Biochemist: The target is methylmalonyl-CoA epimerase from Blautia.

Target sequence: MAKIDHAAIRTSSYEDAQKFFEDVFDMHMWREIGEKPERKCWFREGIQLCEVSAINTDAENGYDHISIAVDSVEKTMEKIKAYPVKPINDHWFSLPDGTRIELKLLANWKVND

Starting minibinder sequence: SEEGMREALKKRLNRMLVELWRRESSLFRQLFATVDAIERNPTPALRARRAELSARLRVTERQIDILEDIIFDLFPN

In silico complex, binder last:
Amino acid sequence: MAKIDHAAIRTSSYEDAQKFFEDVFDMHMWREIGEKPERKCWFREGIQLCEVSAINTDAENGYDHISIAVDSVEKTMEKIKAYPVKPINDHWFSLPDGTRIELKLLANWKVND
Amino acid sequence: SEEGMREALKKRLNRMLVELWRRESSLFRQLFATVDAIERNPTPALRARRAELSARLRVTERQIDILEDIIFDLFPN
């Protein structure tokens, strides 16, 4: 079984993006940590926003990663060996285009409850 | 005051967390590049570097998990 734990997006428009997700989608922030200009926040609906500086990281706006909660990280990392993906370590891999994905245990999946 | 000390503690813990996130990001980029390099030209030196970076990343990830849990327990929203 697998569930989306969160999708992480890097943005230099951090506060505007927070308001956008709250206002347009009625999303509910349940956690914010870090310090300006490098904060992270999580919405209960599964969005994570990662603050980046507009001056130094403009090219880094956009997709950061998706975190997927699975029954077994080890078994999942074994299954992906049959596919053209790039294992990075014991719980990160990337799709062929460099799209990185994090695996977590489903037993630890509590953000959306 | 207790309120002022509590705010100072929260700020200090968040600064520590930001430094750990920066370290994690740097280690991840280096590890990713090392995996790419091994695919093109596997050498014992590159494999040793991958193992070192993997170990350092794991330690940093553990430190982040612990610190995030502490912050969440002390300053729930």

Structural biologist: Nothing here is measured; every structure and outcome comes from a structure prediction model.

Biochemist: Does E39→D, in the binder's first helix, give a tighter or a looser binder?

Structural biologist: Neither; predicted affinity is about the same. E39 only grazes the target's K86, whereas the shorter aspartate forms a salt bridge with it. The binder's D36 already pairs with that lysine, so another acid may add little. The starting design remains the parent sequence.

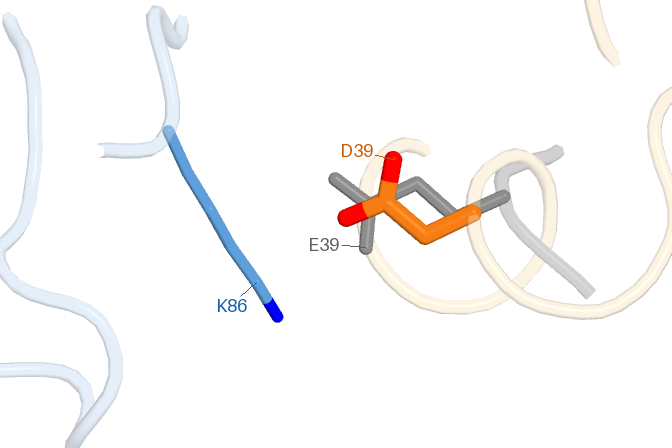
E39→D near the target's K86, with the old side chain in gray, the new one in orange and target residues in blue. In every panel, a dashed line is a polar contact in that particular model; a bond that most other predictions lack is treated as absent in the text.

Biochemist: Does R22→K/E68→D, with a substitution in each helix, help or harm binding?

Structural biologist: It harms predicted binding and is dropped. Position 22 keeps its salt bridge to the target's E38 but stops packing against it. Position 68 keeps its bridge to the target's R31 and adds a backbone hydrogen bond, but leaves I33. Shorter side chains may preserve charge pairing at the cost of packing, though neither substitution can be blamed alone.

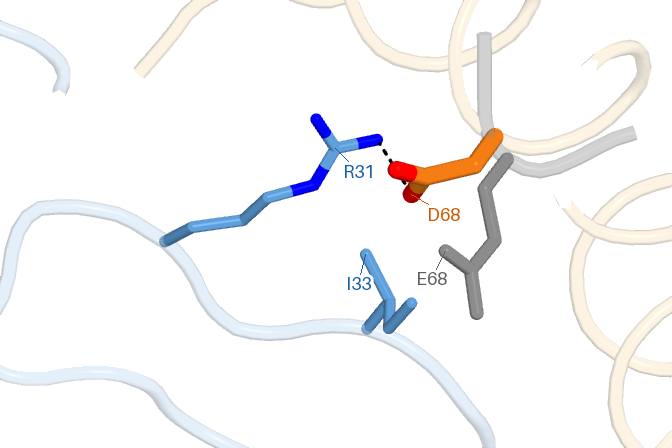
E68→D beside the target's R31 and I33.

Biochemist: How does V18→I affect the bound state?

Structural biologist: The model has it stabilised. In the first helix, valine rests against the target's E38, while isoleucine reaches E35 as well. The extra carbon probably covers more of the nonpolar stems of these loop glutamates. Although the binder's E68 loses its salt bridge to R31, this variant becomes the parent sequence.

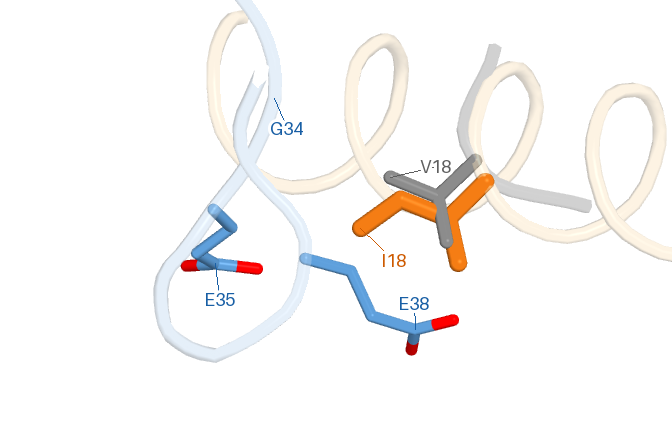
V18→I against the target's G34, E35 and E38.

Biochemist: Is the F72→I variant tighter or looser than the parent sequence?

Structural biologist: Its computed affinity is much the same, so F72 stays. Late in the second helix, isoleucine lies against the target's R31 and I33 just as phenylalanine does, and the binder's E68 regains its bridge to R31. This strand surface doesn't seem to require a ring.

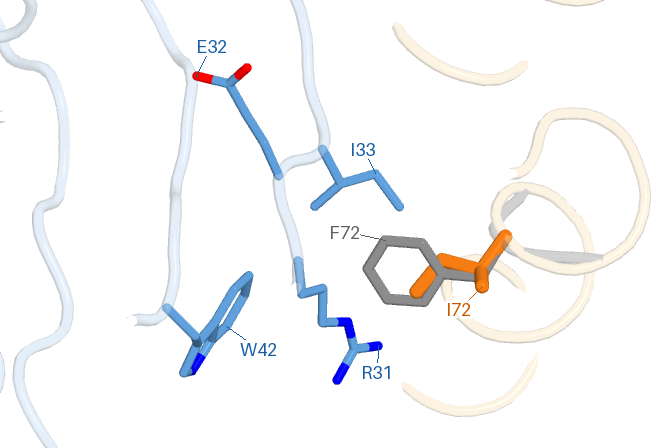
F72→I near the target's R31, E32, I33 and W42.

Biochemist: Tell me whether F72→M helps or harms.

Structural biologist: Neither, in the prediction, and it isn't kept. Methionine also covers the target's R31 and I33. With aromatic, branched and flexible side chains performing alike, general hydrophobic cover appears sufficient here.

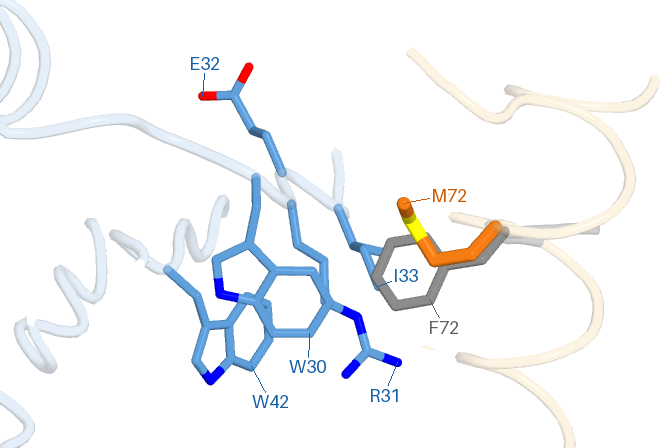
F72→M near the target's W30, R31, E32, I33 and W42.

Biochemist: What does E39→L do to the complex?

Structural biologist: It is predicted to destabilise it, so E39 stays. In the present parent sequence, that glutamate forms a salt bridge with the target's K86. Leucine can lean on the lysine but cannot complement its charge, which may explain the setback. The binder's F28 also loses contact with the target's I88.

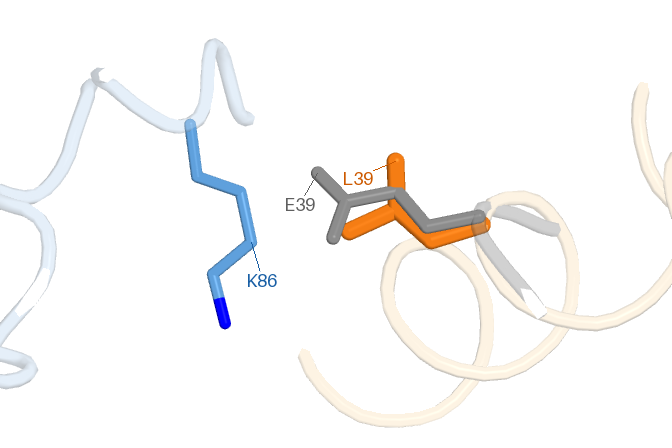
E39→L beside the target's K86.

Biochemist: Does W21→Y tighten or loosen binding?

Structural biologist: The prediction is looser, and we keep W21. From the first helix, tryptophan spans the target's I33, G34 and K40, while tyrosine retains only K40. A single ring seems too small for that patch, and a new hydrogen bond from the binder's S54 to the target's N89 doesn't make up for it.

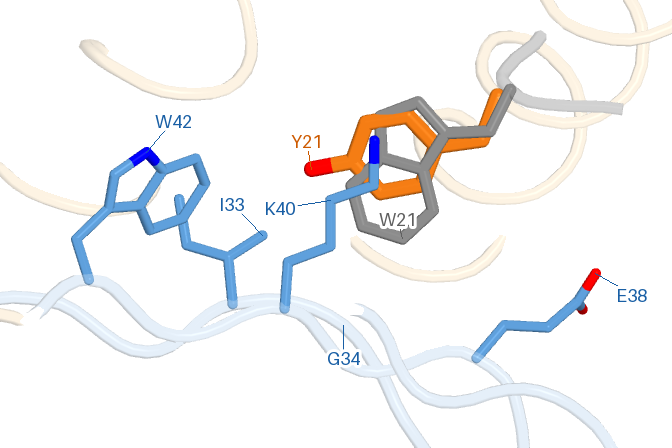
W21→Y among the target's I33, G34, E38, K40 and W42.

Biochemist: Is L31→M a help or a hindrance?

Structural biologist: A hindrance to modelled binding, so it is discarded. This first-helix leucine sits against the target's I88 and N89; methionine holds only I88. The binder's V35 also comes off I88, though its F32 gains contact with R100. Leucine's branched shape may fit this loop better.

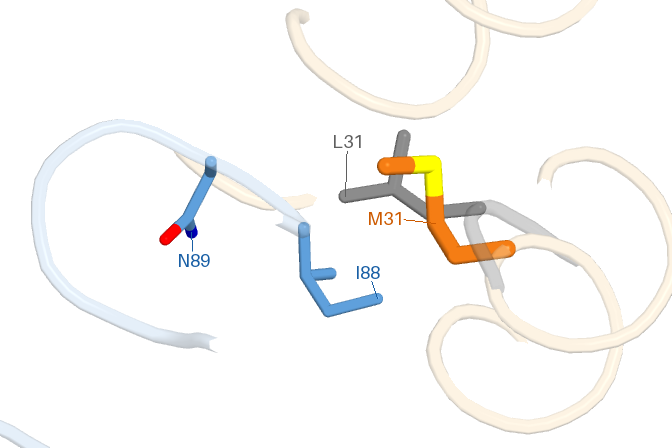
L31→M against the target's I88 and N89.

Biochemist: How does E39→D affect the bound state now that the parent sequence carries I18?

Structural biologist: It is essentially unaltered in the model, and E39 remains. Both acids form the salt bridge with the target's K86. Set beside the leucine variant, this suggests that charge matters more than length here.

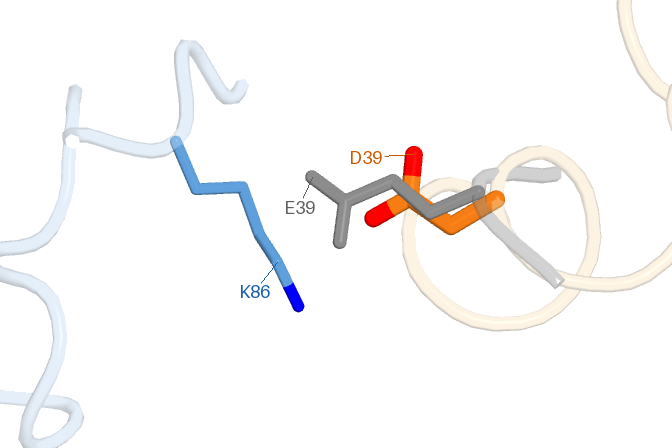
E39→D next to the target's K86.

Biochemist: Is E61→Y, in the second helix, tighter or looser?

Structural biologist: Looser, by prediction, so it is set aside. Glutamate hydrogen-bonds to the target's H91 and W92. Tyrosine packs against both but bonds only to W92. The binder's V35 and R50 also lose their contacts with the target's I88, so the bulky ring may disturb how the binder sits along this loop.

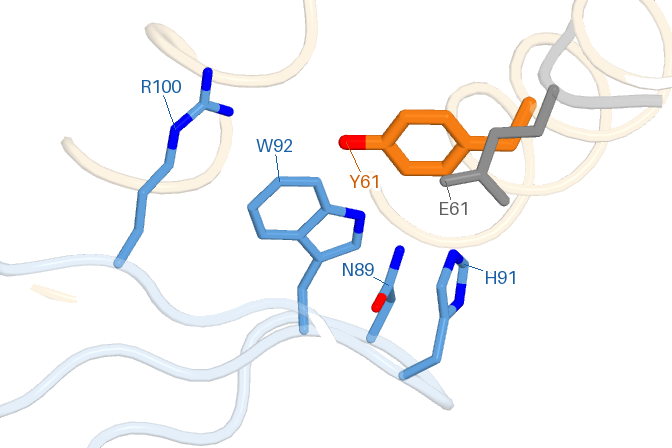
E61→Y near the target's N89, H91, W92 and R100.

Biochemist: Does I18→M/L57→S help or harm?

Structural biologist: The pair harms computed binding, and neither is retained. Methionine touches the target's E35 and E38 as isoleucine does. In the second helix, L57 only brushes the target's N89, and serine makes no lasting contact. Such small differences don't explain the result. Serine is less favourable in a helix, but the two effects can't be separated.

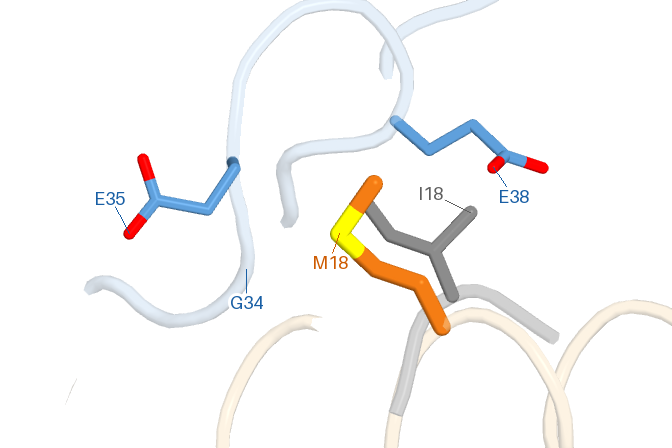
I18→M against the target's G34, E35 and E38.

Biochemist: How would you characterise the effect of I18→Y on the bound state?

Structural biologist: Its predicted stability barely moves, so I18 stays. Tyrosine lies against the target's G34 and E38 and hydrogen-bonds to the backbone of E35. However, the binder's N14 loses its hydrogen bond to G34, W21 comes away from that glycine, and E68 leaves I33. The gains and losses seem to cancel.

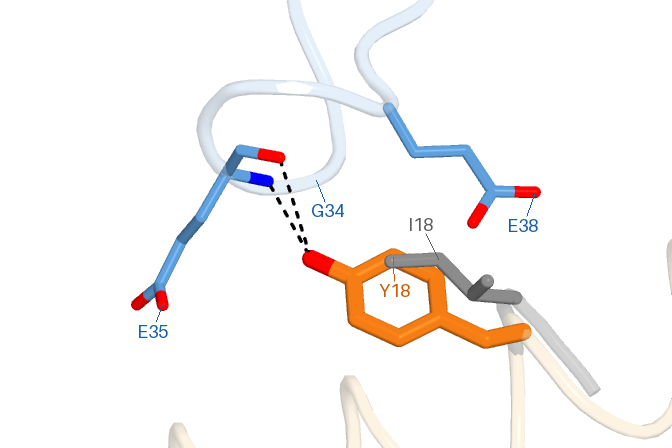
I18→Y beside the target's G34, E35 and E38.

Biochemist: Would R58→L bind more tightly or more loosely?

Structural biologist: More loosely, the model says, and R58 is retained. From the second helix, arginine forms a salt bridge with the target's D90, and both hydrogen-bonds to and packs against H91. Leucine hardly reaches H91, and the binder's V35 loses K86 and I88 too. This part of the target appears to need arginine's reach and polar tip.

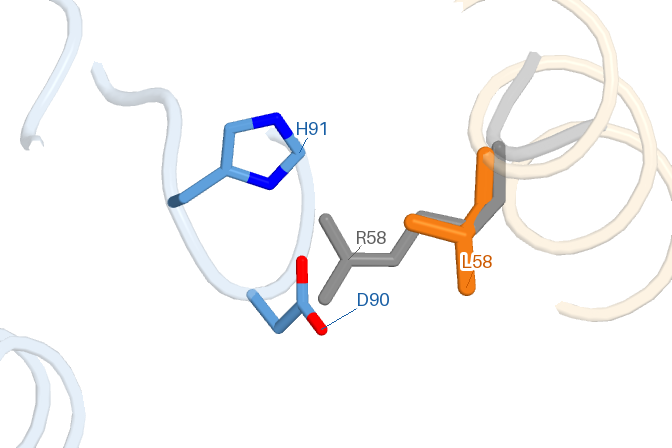
R58→L near the target's D90 and H91.

Biochemist: Does F28→S, in the first helix, help or harm?

Structural biologist: Neither, really, as predicted, and it isn't adopted. Phenylalanine contacts the target's I88, W92 and R100. Serine gives up that packing for a hydrogen bond to R100, while the binder's F32 settles against the same arginine. Those gains may compensate, or the ring may contribute less than its contacts suggest.

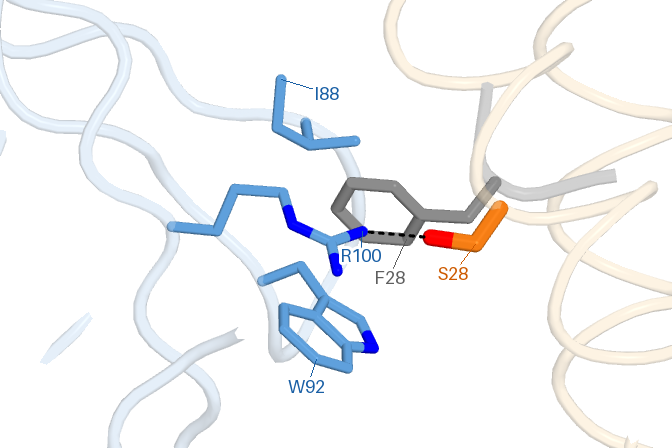
F28→S near the target's I88, W92 and R100.

Biochemist: What is the impact of D36→N on the complex?

Structural biologist: Little change is predicted, so D36 stays. This first-helix position trades a salt bridge with the target's K86 for a hydrogen bond. The binder's E39 is still there to supply a negative charge, which may be why a neutral partner suffices.

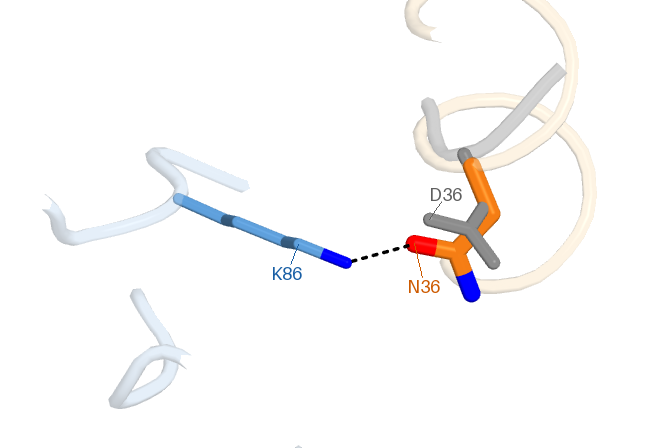
D36→N beside the target's K86.

Biochemist: Relative to the parent sequence, is F28→L tighter or looser?

Structural biologist: Tighter in the prediction, and it becomes the parent sequence. Leucine keeps only the target's W92 among the ring's partners. Elsewhere, the binder's F32 meets R100, S54 hydrogen-bonds to N89, and E68 packs against W42. Perhaps removing the ring lets the helices settle, while leucine preserves a hydrophobic contact that serine cannot.

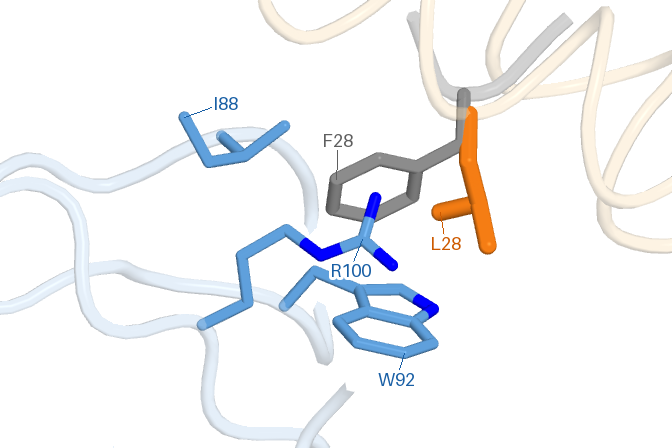
F28→L near the target's I88, W92 and R100.

Biochemist: Tell me plainly whether V35→F/E61→Q helps or harms.

Structural biologist: It harms predicted binding and isn't carried forward. Phenylalanine at 35 keeps the target's K86 but loses I88. Glutamine at 61 removes a like-charge approach to the target's E102, but swaps the hydrogen bonds to H91 and W92 for one to N89 and packing on W92. The binder's L28, L31 and D36 also lose contacts. Either substitution could be responsible.

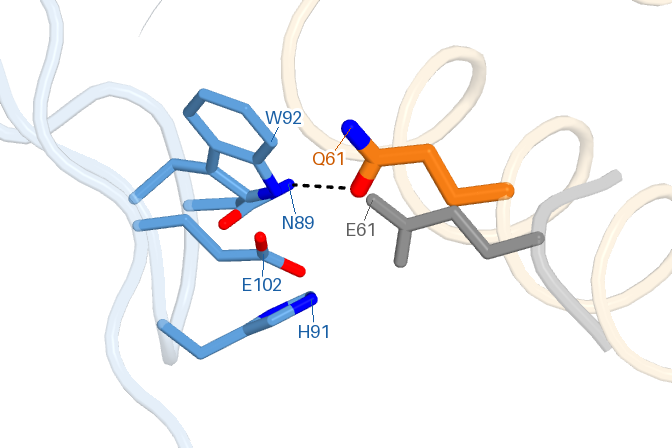
E61→Q among the target's N89, H91, W92 and E102.

Biochemist: How does L17→V/F32→E, both in the first helix, affect the bound state?

Structural biologist: It is stabilised in the model, and both are kept. At the binder's position 32, glutamate still packs against the target's I88 and now forms a salt bridge with R100, where phenylalanine only packed. The binder's L28 also reaches R100. Meanwhile, valine at 17 largely withdraws from the target's I33, and I18 loses E35. The new charge pair is a plausible cause, but no variant tests it alone.

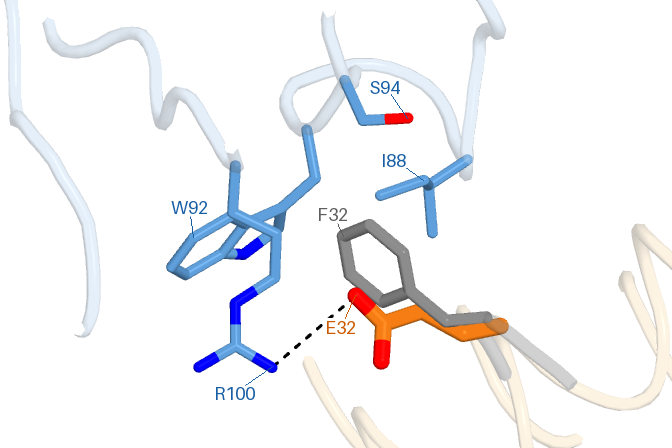
F32→E near the target's I88, W92, S94 and R100.

Biochemist: Which design is best overall?

Structural biologist: The one carrying L17→V/V18→I/F28→L/F32→E. It is predicted to bind far better than the starting design, with a confidently modelled interface.

Its sequence: SEEGMREALKKRLNRMVIELWRRESSLLRQLEATVDAIERNPTPALRARRAELSARLRVTERQIDILEDIIFDLFPN

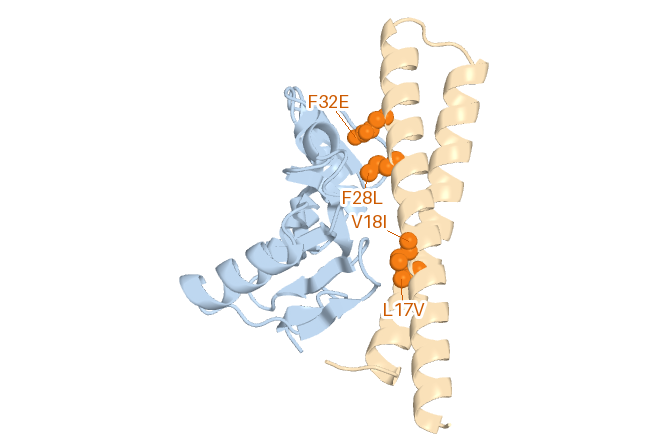
The whole final complex, with the target in pale blue, the binder in pale orange and side chains that differ from the start as orange spheres.

Biochemist: What does this target want from a binder?

Structural biologist: The predictions favor cover over two regions. Along the target's R31 to K40, they favor the binder's broad W21, isoleucine over valine at 18, and a hydrophobic residue at 72, where shape matters little. The binder's R15, R22 and E68 supply opposite charges to the target's E35, E38 and R31.

Around the target's K86 to W92 and R100, they favor leucines at binder positions 28 and 31, an acid at 39 facing K86, arginine at 58 facing D90, and glutamate at 61 bonding to H91 and W92. Position 36 tolerates a neutral amide. Glutamate at 32 faces R100, though its support comes only in combination with V17.

The predictions argue against shrinking W21, replacing L31 with methionine, putting leucine in place of the charges at 39 or 58, placing tyrosine at 61, or shortening R22 and E68 together. An added contact is no guarantee of better predicted binding, because what the neighbouring residues lose can matter just as much.